A protein surface that mixes nonpolar and charged side chains sets a binder two tasks at once: cover the greasy parts closely, and replace the water stripped from any polar group buried along the way. Our example is a site made of helices, strands and loops on an ADF-H domain-containing protein from Trichoplax, and our binder is a nanobody. All structures and binding effects here are computed rather than measured, and they could be mistaken.

The target sequence is: MTSGVTLGENVLSTYDDCQLRHKYKFILFKLNDNKTQIVVEDAVTEGSYEDLLARLPEDDGRFAVYDFQYFTADGGERNKLVLIAWVPDTAKIKVKMVYASSKENLKKELNGIHLHVQATDKDELDKDDILSKLSAGGSK

The starting nanobody is: QVQLVESGGGLVQPGGRLRLSCAASGFTFARSDLQWYRQSPGTERELVAAIMAANGKTDYGDSVKGRFTISRDNAKTTVYLEMNSLKPEDTATYYCSAIVGITAYWGRGTQVTVSS

In silico complex, binder last:
Amino acid sequence: MTSGVTLGENVLSTYDDCQLRHKYKFILFKLNDNKTQIVVEDAVTEGSYEDLLARLPEDDGRFAVYDFQYFTADGGERNKLVLIAWVPDTAKIKVKMVYASSKENLKKELNGIHLHVQATDKDELDKDDILSKLSAGGSK
Amino acid sequence: QVQLVESGGGLVQPGGRLRLSCAASGFTFARSDLQWYRQSPGTERELVAAIMAANGKTDYGDSVKGRFTISRDNAKTTVYLEMNSLKPEDTATYYCSAIVGITAYWGRGTQVTVSS
């Protein structure tokens, strides 16, 4: 298709800080005003998953990366990155189309994502459901 | 597999009318947003009309408001574009599109030419 977007200059370096150095608990990405680039909206060093959910607008799209942490039975820490594509049903159709066409480019560029989640409402971003999916992949 | 097949395009005189159809299959049609886009050579695709599944609301490009009407028939899994008072500026390839989840799908397009 003819409607892809590019990554802004800080996207990969901010993601690397999150993936490699665990510097951020979550990153929010959005499209710039003219919808030609994905840019970093915010990179949050300390915050909960609920803080991330509160940041998702009711009528606009976002991409997000969240660093889910859990501990194994022996006390080992595990981190798994989840890429969330948030495109609510109430967003304008042009917004939905641009985020839809940008998804593949972002997935291709962000190495090390353990789970990709797409959501049109917050019920699809239930924390326990995501953790269950991360554990199922790890417990095999 | 998602399929979208447009039909109804053709050559028409200024002031004329056409009805485009887009037959859809391979997805839950009733739960999907549907839209028509158009593109002339050397230009970007532009939104012509959209009909949202969640609330049934329609939206139109400024240049077609009052002249074009989008509608859907969930039983026939078909979306329509009724085009009235056609102008030479409406000459373009018209594409049907559906959003399934957060993925956009496109038809191959149908040509509309408005010429005297």

Numbering runs sequentially along each chain, without an antibody scheme. Every mutation is in the binder, and each mutant is compared with the working design, the best so far. We begin with the starting nanobody, for which no reliable bound position emerges.

The first mutant combines p.Asp33Leu in CDR1 with p.Ile102Lys in CDR3, and relative to the working design it is predicted to bind worse. It removes a negative charge from one loop and adds a positive charge to another. Neither parent nor mutant has a trustworthy placement, so contacts cannot explain the result.

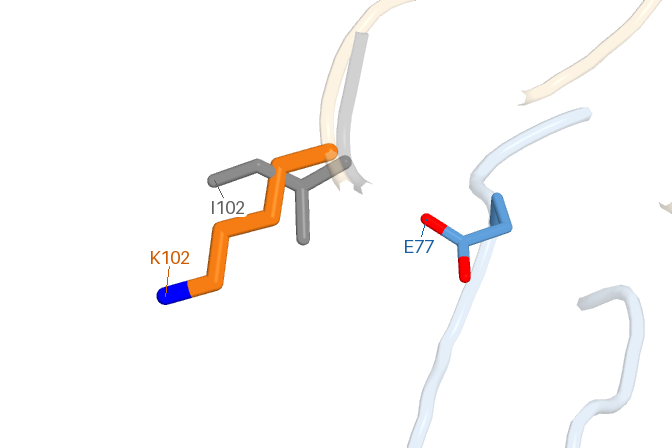
The p.Ile102Lys mutation near target Glu77, with the old binder laid onto the new pose, the old side chain gray, the new one orange and target residues blue. In every panel, a dashed line is a polar contact in that particular model; some don't hold up in repeat predictions, and the text doesn't count them.

If p.Met52Arg in CDR2 and p.Gly101Lys in CDR3 are made, the binder is predicted to bind better. A defined complex now appears. Binder Arg52 hydrogen-bonds to the backbone of target Asp89 and Ala91 and lies against Ile93, although it also approaches the positive Lys96. Binder Lys101 rests against target Gln118, hydrogen-bonds to its backbone and forms a salt bridge with Glu124. Long side chains with hydrogen-bond donors plausibly anchor both loops, but we cannot divide the credit. Both mutations enter the working design.

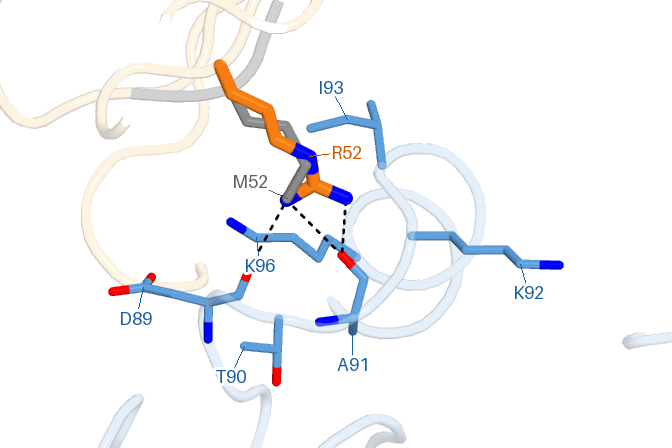
The p.Met52Arg mutation beside target Asp89, Ala91, Ile93 and Lys96.

Were the binder to take on p.Ile102Leu, the expected result would be a loss of binding. Binder Ile102 nestles among target Ala85, Val87, Lys103 and Gln118, whereas the leucine mutant has no dependable placement. These residues are isomers, so shape is the likely issue: isoleucine branches at the beta carbon, and leucine one carbon farther out.

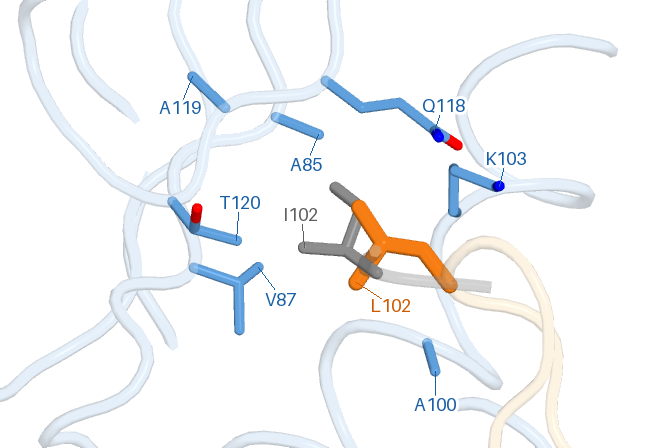
The p.Ile102Leu mutation among target Ala85, Val87, Lys103 and Gln118.

Applied to this binder, p.Lys101Tyr is predicted to be about neutral. Tyrosine gives up the salt bridge to target Glu124 but hydrogen-bonds to it instead. It keeps the bond to the Gln118 backbone and lies along Gln118, Thr120 and Glu124. Broader contact may compensate for the lost charge. Lysine stays.

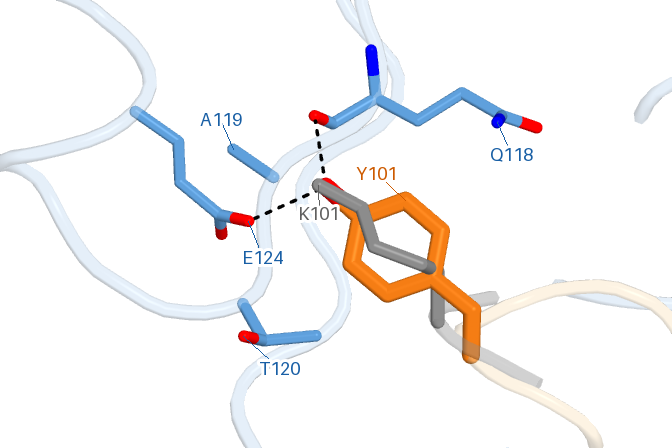
The p.Lys101Tyr mutation beside target Gln118, Thr120 and Glu124.

Relative to the working design, the p.Lys101His mutant is expected to bind about the same. Histidine touches target Gln118 and Glu124 and hydrogen-bonds to the latter, without lysine's salt bridge or its bond to the Gln118 backbone. A polar partner for Glu124 seems sufficient here, even without a full charge. We again keep lysine.

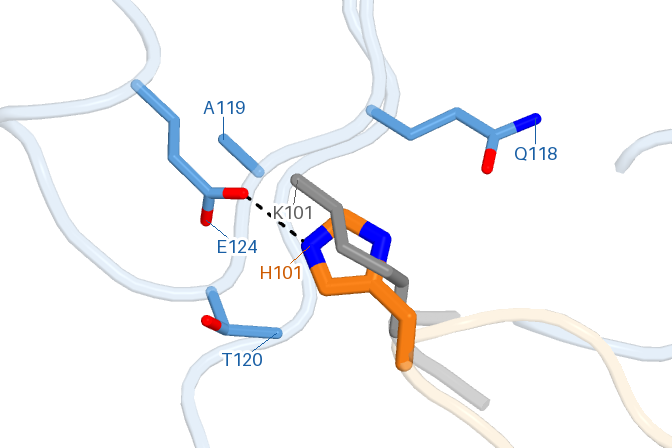
The p.Lys101His mutation beside target Gln118 and Glu124.

If p.Gln35Lys is made in CDR1, the binder is expected to bind far worse. Binder Gln35 lies against target Met97, and with lysine the complex can no longer be placed reliably. Burying a charge beside a nonpolar side chain is costly, which may explain the loss.

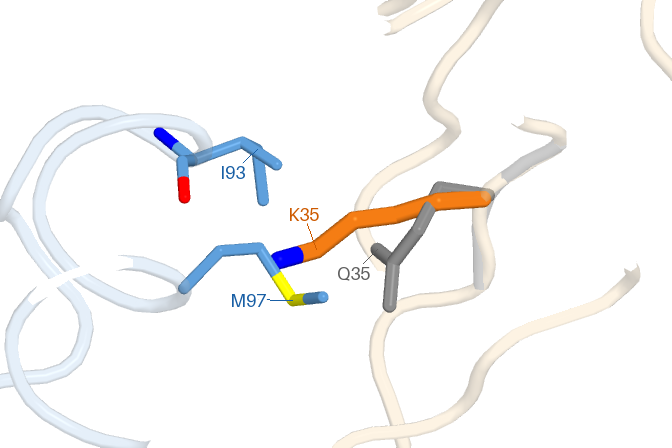
The p.Gln35Lys mutation near target Ile93 and Met97, with the mutant laid onto the earlier design's pose.

Were the binder to take on p.Gln35Lys together with p.Ala50Gly in CDR2, the predicted result would be a large loss of binding. Binder Ala50 touches target Ile93, and glycine removes its methyl group. Any room this creates fails to rescue Lys35, and the placement remains uncertain. Since lysine alone is so damaging, we learn little about glycine.

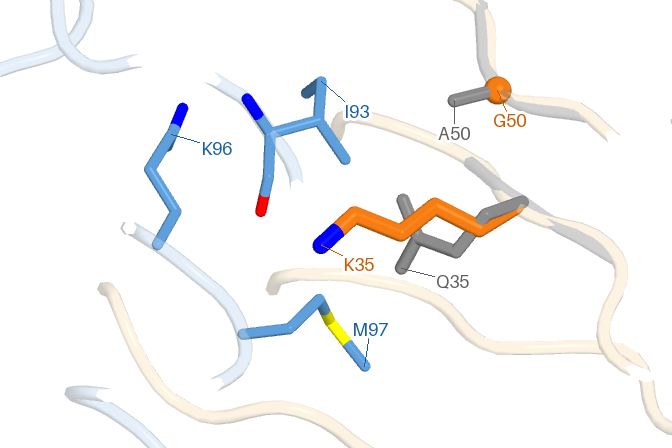
The p.Gln35Lys and p.Ala50Gly mutations near target Ile93, Lys96 and Met97, with the mutant laid onto the earlier design's pose.

Applied to this binder, p.Ile102Val is predicted to be strongly beneficial. Valine keeps isoleucine's contacts with target Ala85, Val87, Lys103 and Gln118, and its backbone now hydrogen-bonds to Lys103 and Gln118. It preserves the beta branch while being one carbon smaller, which may let the loop settle close enough for those bonds. Notice that a side chain can matter through what it allows the backbone to do. Val102 joins the working design.

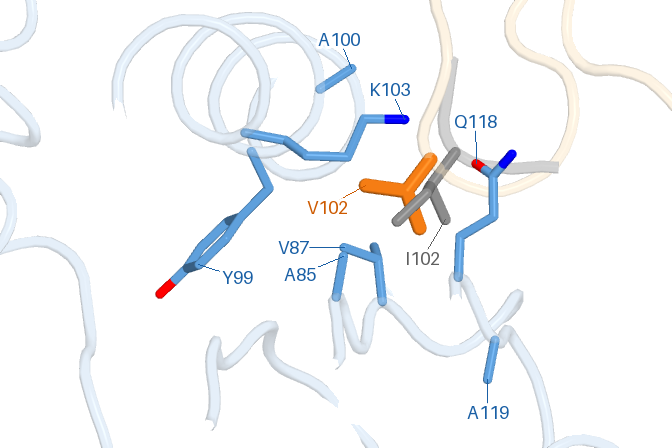
The p.Ile102Val mutation among target Ala85, Val87, Lys103 and Gln118.

Relative to this new working design, the mutant with p.Ala104Pro in CDR3 is predicted to bind far worse. Binder residue 104 trades contact with target Met97 for Ala100, and binder Arg52 gains contact with target Lys92. However, binder Lys101 no longer rests against target Gln118, while Val102 loses its contact with Ala85 and its backbone bond to Gln118. Proline's rigid ring likely distorts the loop and displaces its neighbours.

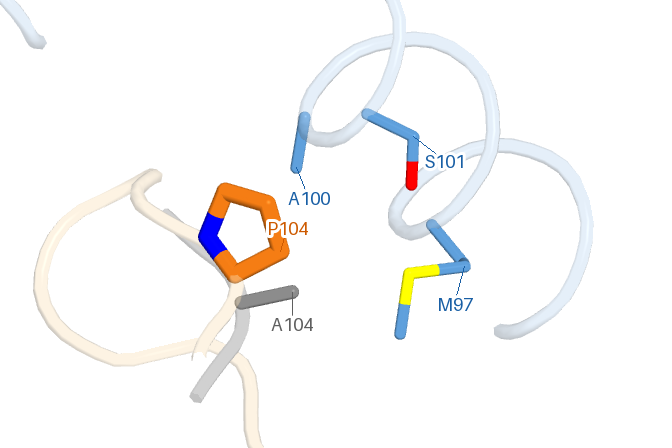
The p.Ala104Pro mutation beside target Met97, Ala100 and Ser101.

If p.Thr103Asp is made in CDR3, the binder is predicted to bind worse. Binder Thr103 hydrogen-bonds to target Lys103 and Gln118; aspartate replaces these bonds with a salt bridge to Lys103. Binder Ile99 gains contact with target Ile93, but Val102 loses its backbone bonds and its contact with Ala85. The ion pair apparently does not repay the disturbance next door.

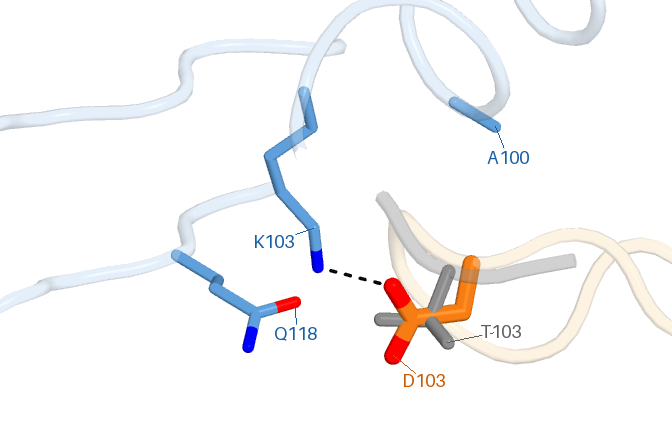
The p.Thr103Asp mutation beside target Ala100, Lys103 and Gln118.

Were the binder to take on p.Asp33Glu and p.Lys101Arg, the expected result would be a large loss of binding. Like Asp33, binder Glu33 touches target Ile93 and pairs with Lys96, but it also approaches the negative Asp89. Binder Arg101 keeps the Glu124 salt bridge and bonds to the Gln118 backbone rather than resting against that residue. Binder Ala104 gains contact with target Ala100 and Ser101, yet Val102 loses its backbone bonds and Ala85 contact. Both mutations preserve charge while adding length, and either could shift the fit.

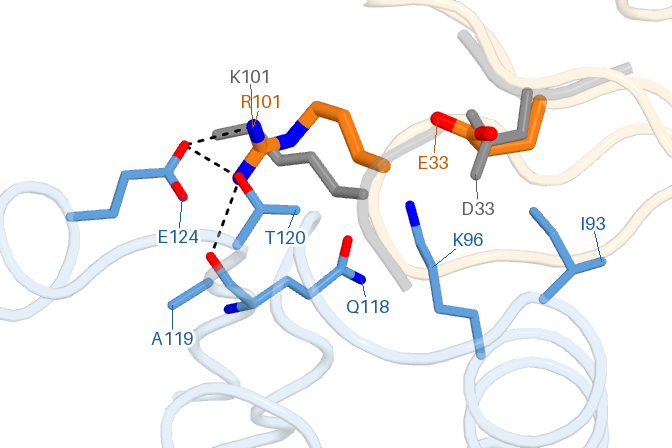
The p.Asp33Glu and p.Lys101Arg mutations near target Ile93, Lys96, Gln118 and Glu124.

Applied together, p.Asp33Glu and p.Thr103Asp are predicted to be strongly detrimental. Binder Glu33 keeps the salt bridge to target Lys96 but leaves Ile93. Binder Asp103 trades threonine's hydrogen bonds for a salt bridge to target Lys103 and sits near the negative Glu104, while Val102 loses its backbone bond to Lys103. The loss exceeds that from p.Thr103Asp alone, suggesting that the longer acid at position 33 carries its own cost.

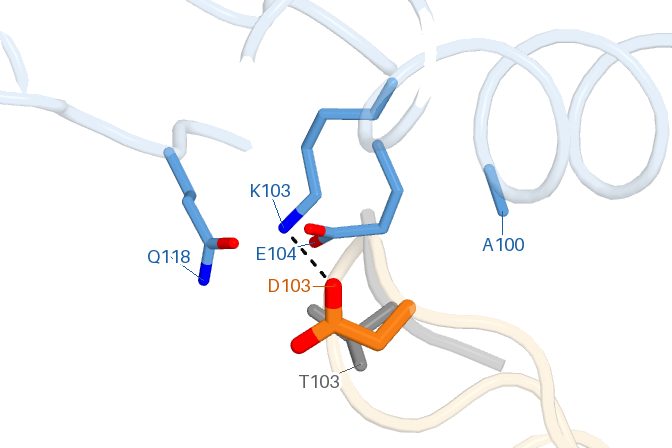
The p.Thr103Asp mutation in this double mutant, beside target Lys103, Glu104 and Gln118.

Relative to the working design, the mutant with p.Thr103Asp and p.Ala104Leu is expected to bind worse. Binder Asp103 pairs with target Lys103 and retains a hydrogen bond to Gln118, but again lies near Glu104. Binder Leu104 keeps alanine's contact with target Met97 and adds Ser101, and Val102 reaches Ala100. The extra contact evidently fails to offset the aspartate; leucine's effect alone remains unknown.

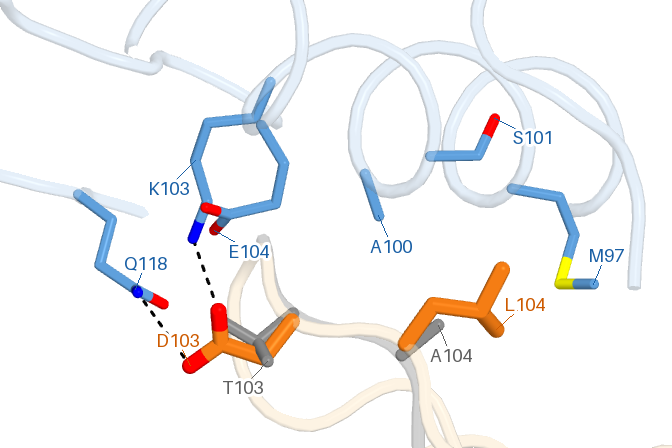
The p.Thr103Asp and p.Ala104Leu mutations near target Met97, Ser101, Lys103, Glu104 and Gln118.

If p.Ala53Phe is made in CDR2, the binder is expected to bind better. Binder Ala53 makes no consistent contact with the target, whereas phenylalanine reaches Asp89. The ring probably helps by covering more of the target loop that Arg52 already grips. We carry Phe53 into the working design.

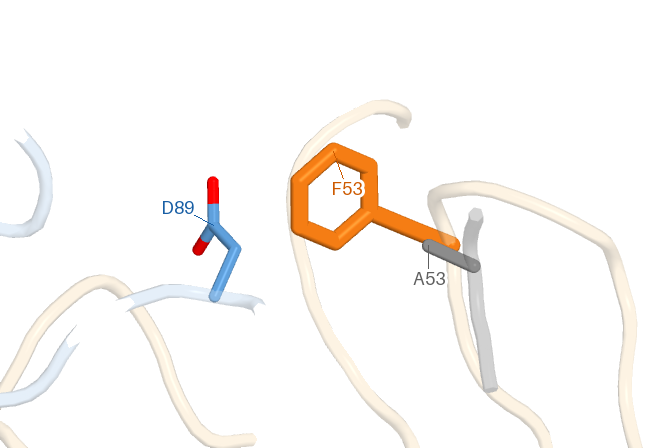
The p.Ala53Phe mutation beside target Asp89.

Were the binder to take on p.Ala30Lys in CDR1 and p.Thr103Asn, the predicted result would be essentially no change in binding. Binder residue 30 has no steady target contact either way. Asn103 preserves threonine's side-chain hydrogen bonds to target Lys103 and Gln118, though its backbone bond to Gln118 is lost. Binder Lys101 gains a bond to the Gln118 backbone, and Val102 loses contact with target Tyr99. These changes seem to balance, and neither mutation is kept.

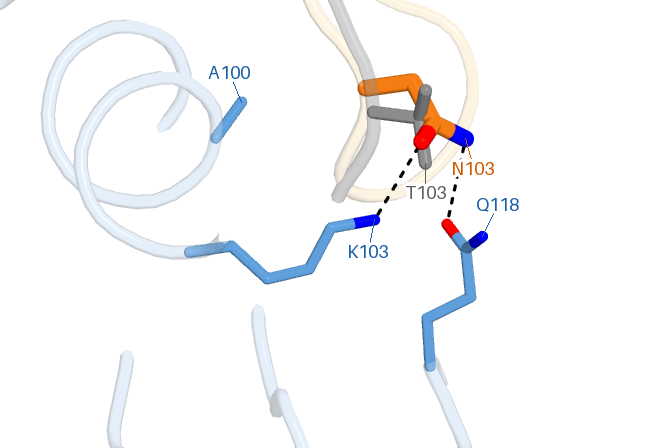
The p.Thr103Asn mutation beside target Ala100, Lys103 and Gln118.

The best design overall carries p.Met52Arg, p.Ala53Phe, p.Gly101Lys and p.Ile102Val. It is predicted to bind far better than the starting nanobody, with a confidently modelled interface.

Its sequence is: QVQLVESGGGLVQPGGRLRLSCAASGFTFARSDLQWYRQSPGTERELVAAIRFANGKTDYGDSVKGRFTISRDNAKTTVYLEMNSLKPEDTATYYCSAIVKVTAYWGRGTQVTVSS

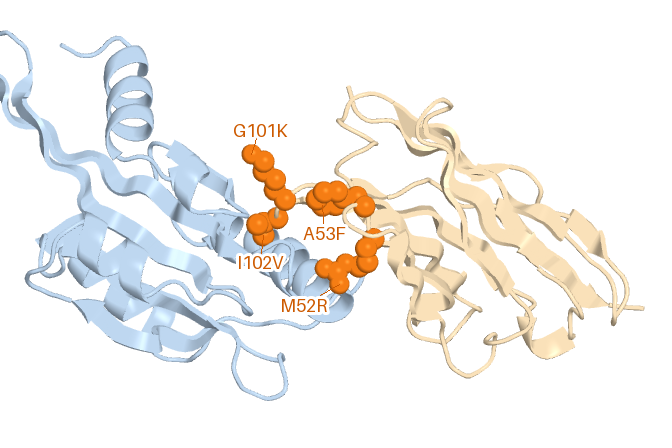
The whole final complex, with the target pale blue, the binder pale orange and side chains that differ from the start as orange spheres.

What, then, does this target want? Above all, the predictions favor a small, beta-branched residue at binder position 102, where valine fits against target Ala85, Val87 and Tyr99 and bonds through its backbone to Lys103 and Gln118. Beside it, they favor a neutral hydrogen-bonding residue at 103 and a partner for target Glu124 at 101, with lysine, tyrosine and histidine performing similarly. On the other side, they favor Arg52 bonding to the backbone of target Asp89 and Ala91, Phe53 against Asp89, and the short Asp33 paired with Lys96.

Target Ile93 and Met97 offer a nonpolar patch. In the final model, binder Asp33, Gln35, Ala50 and Arg52 surround Ile93, while Tyr37, Ile99, Ala104 and Trp106 cover Met97. The predictions favor keeping this cover and avoiding lysine at binder position 35, leucine at 102, aspartate at 103, proline at 104 and probably glutamate at 33. An added salt bridge or contact appears to be a poor trade when it unsettles the CDR3 backbone.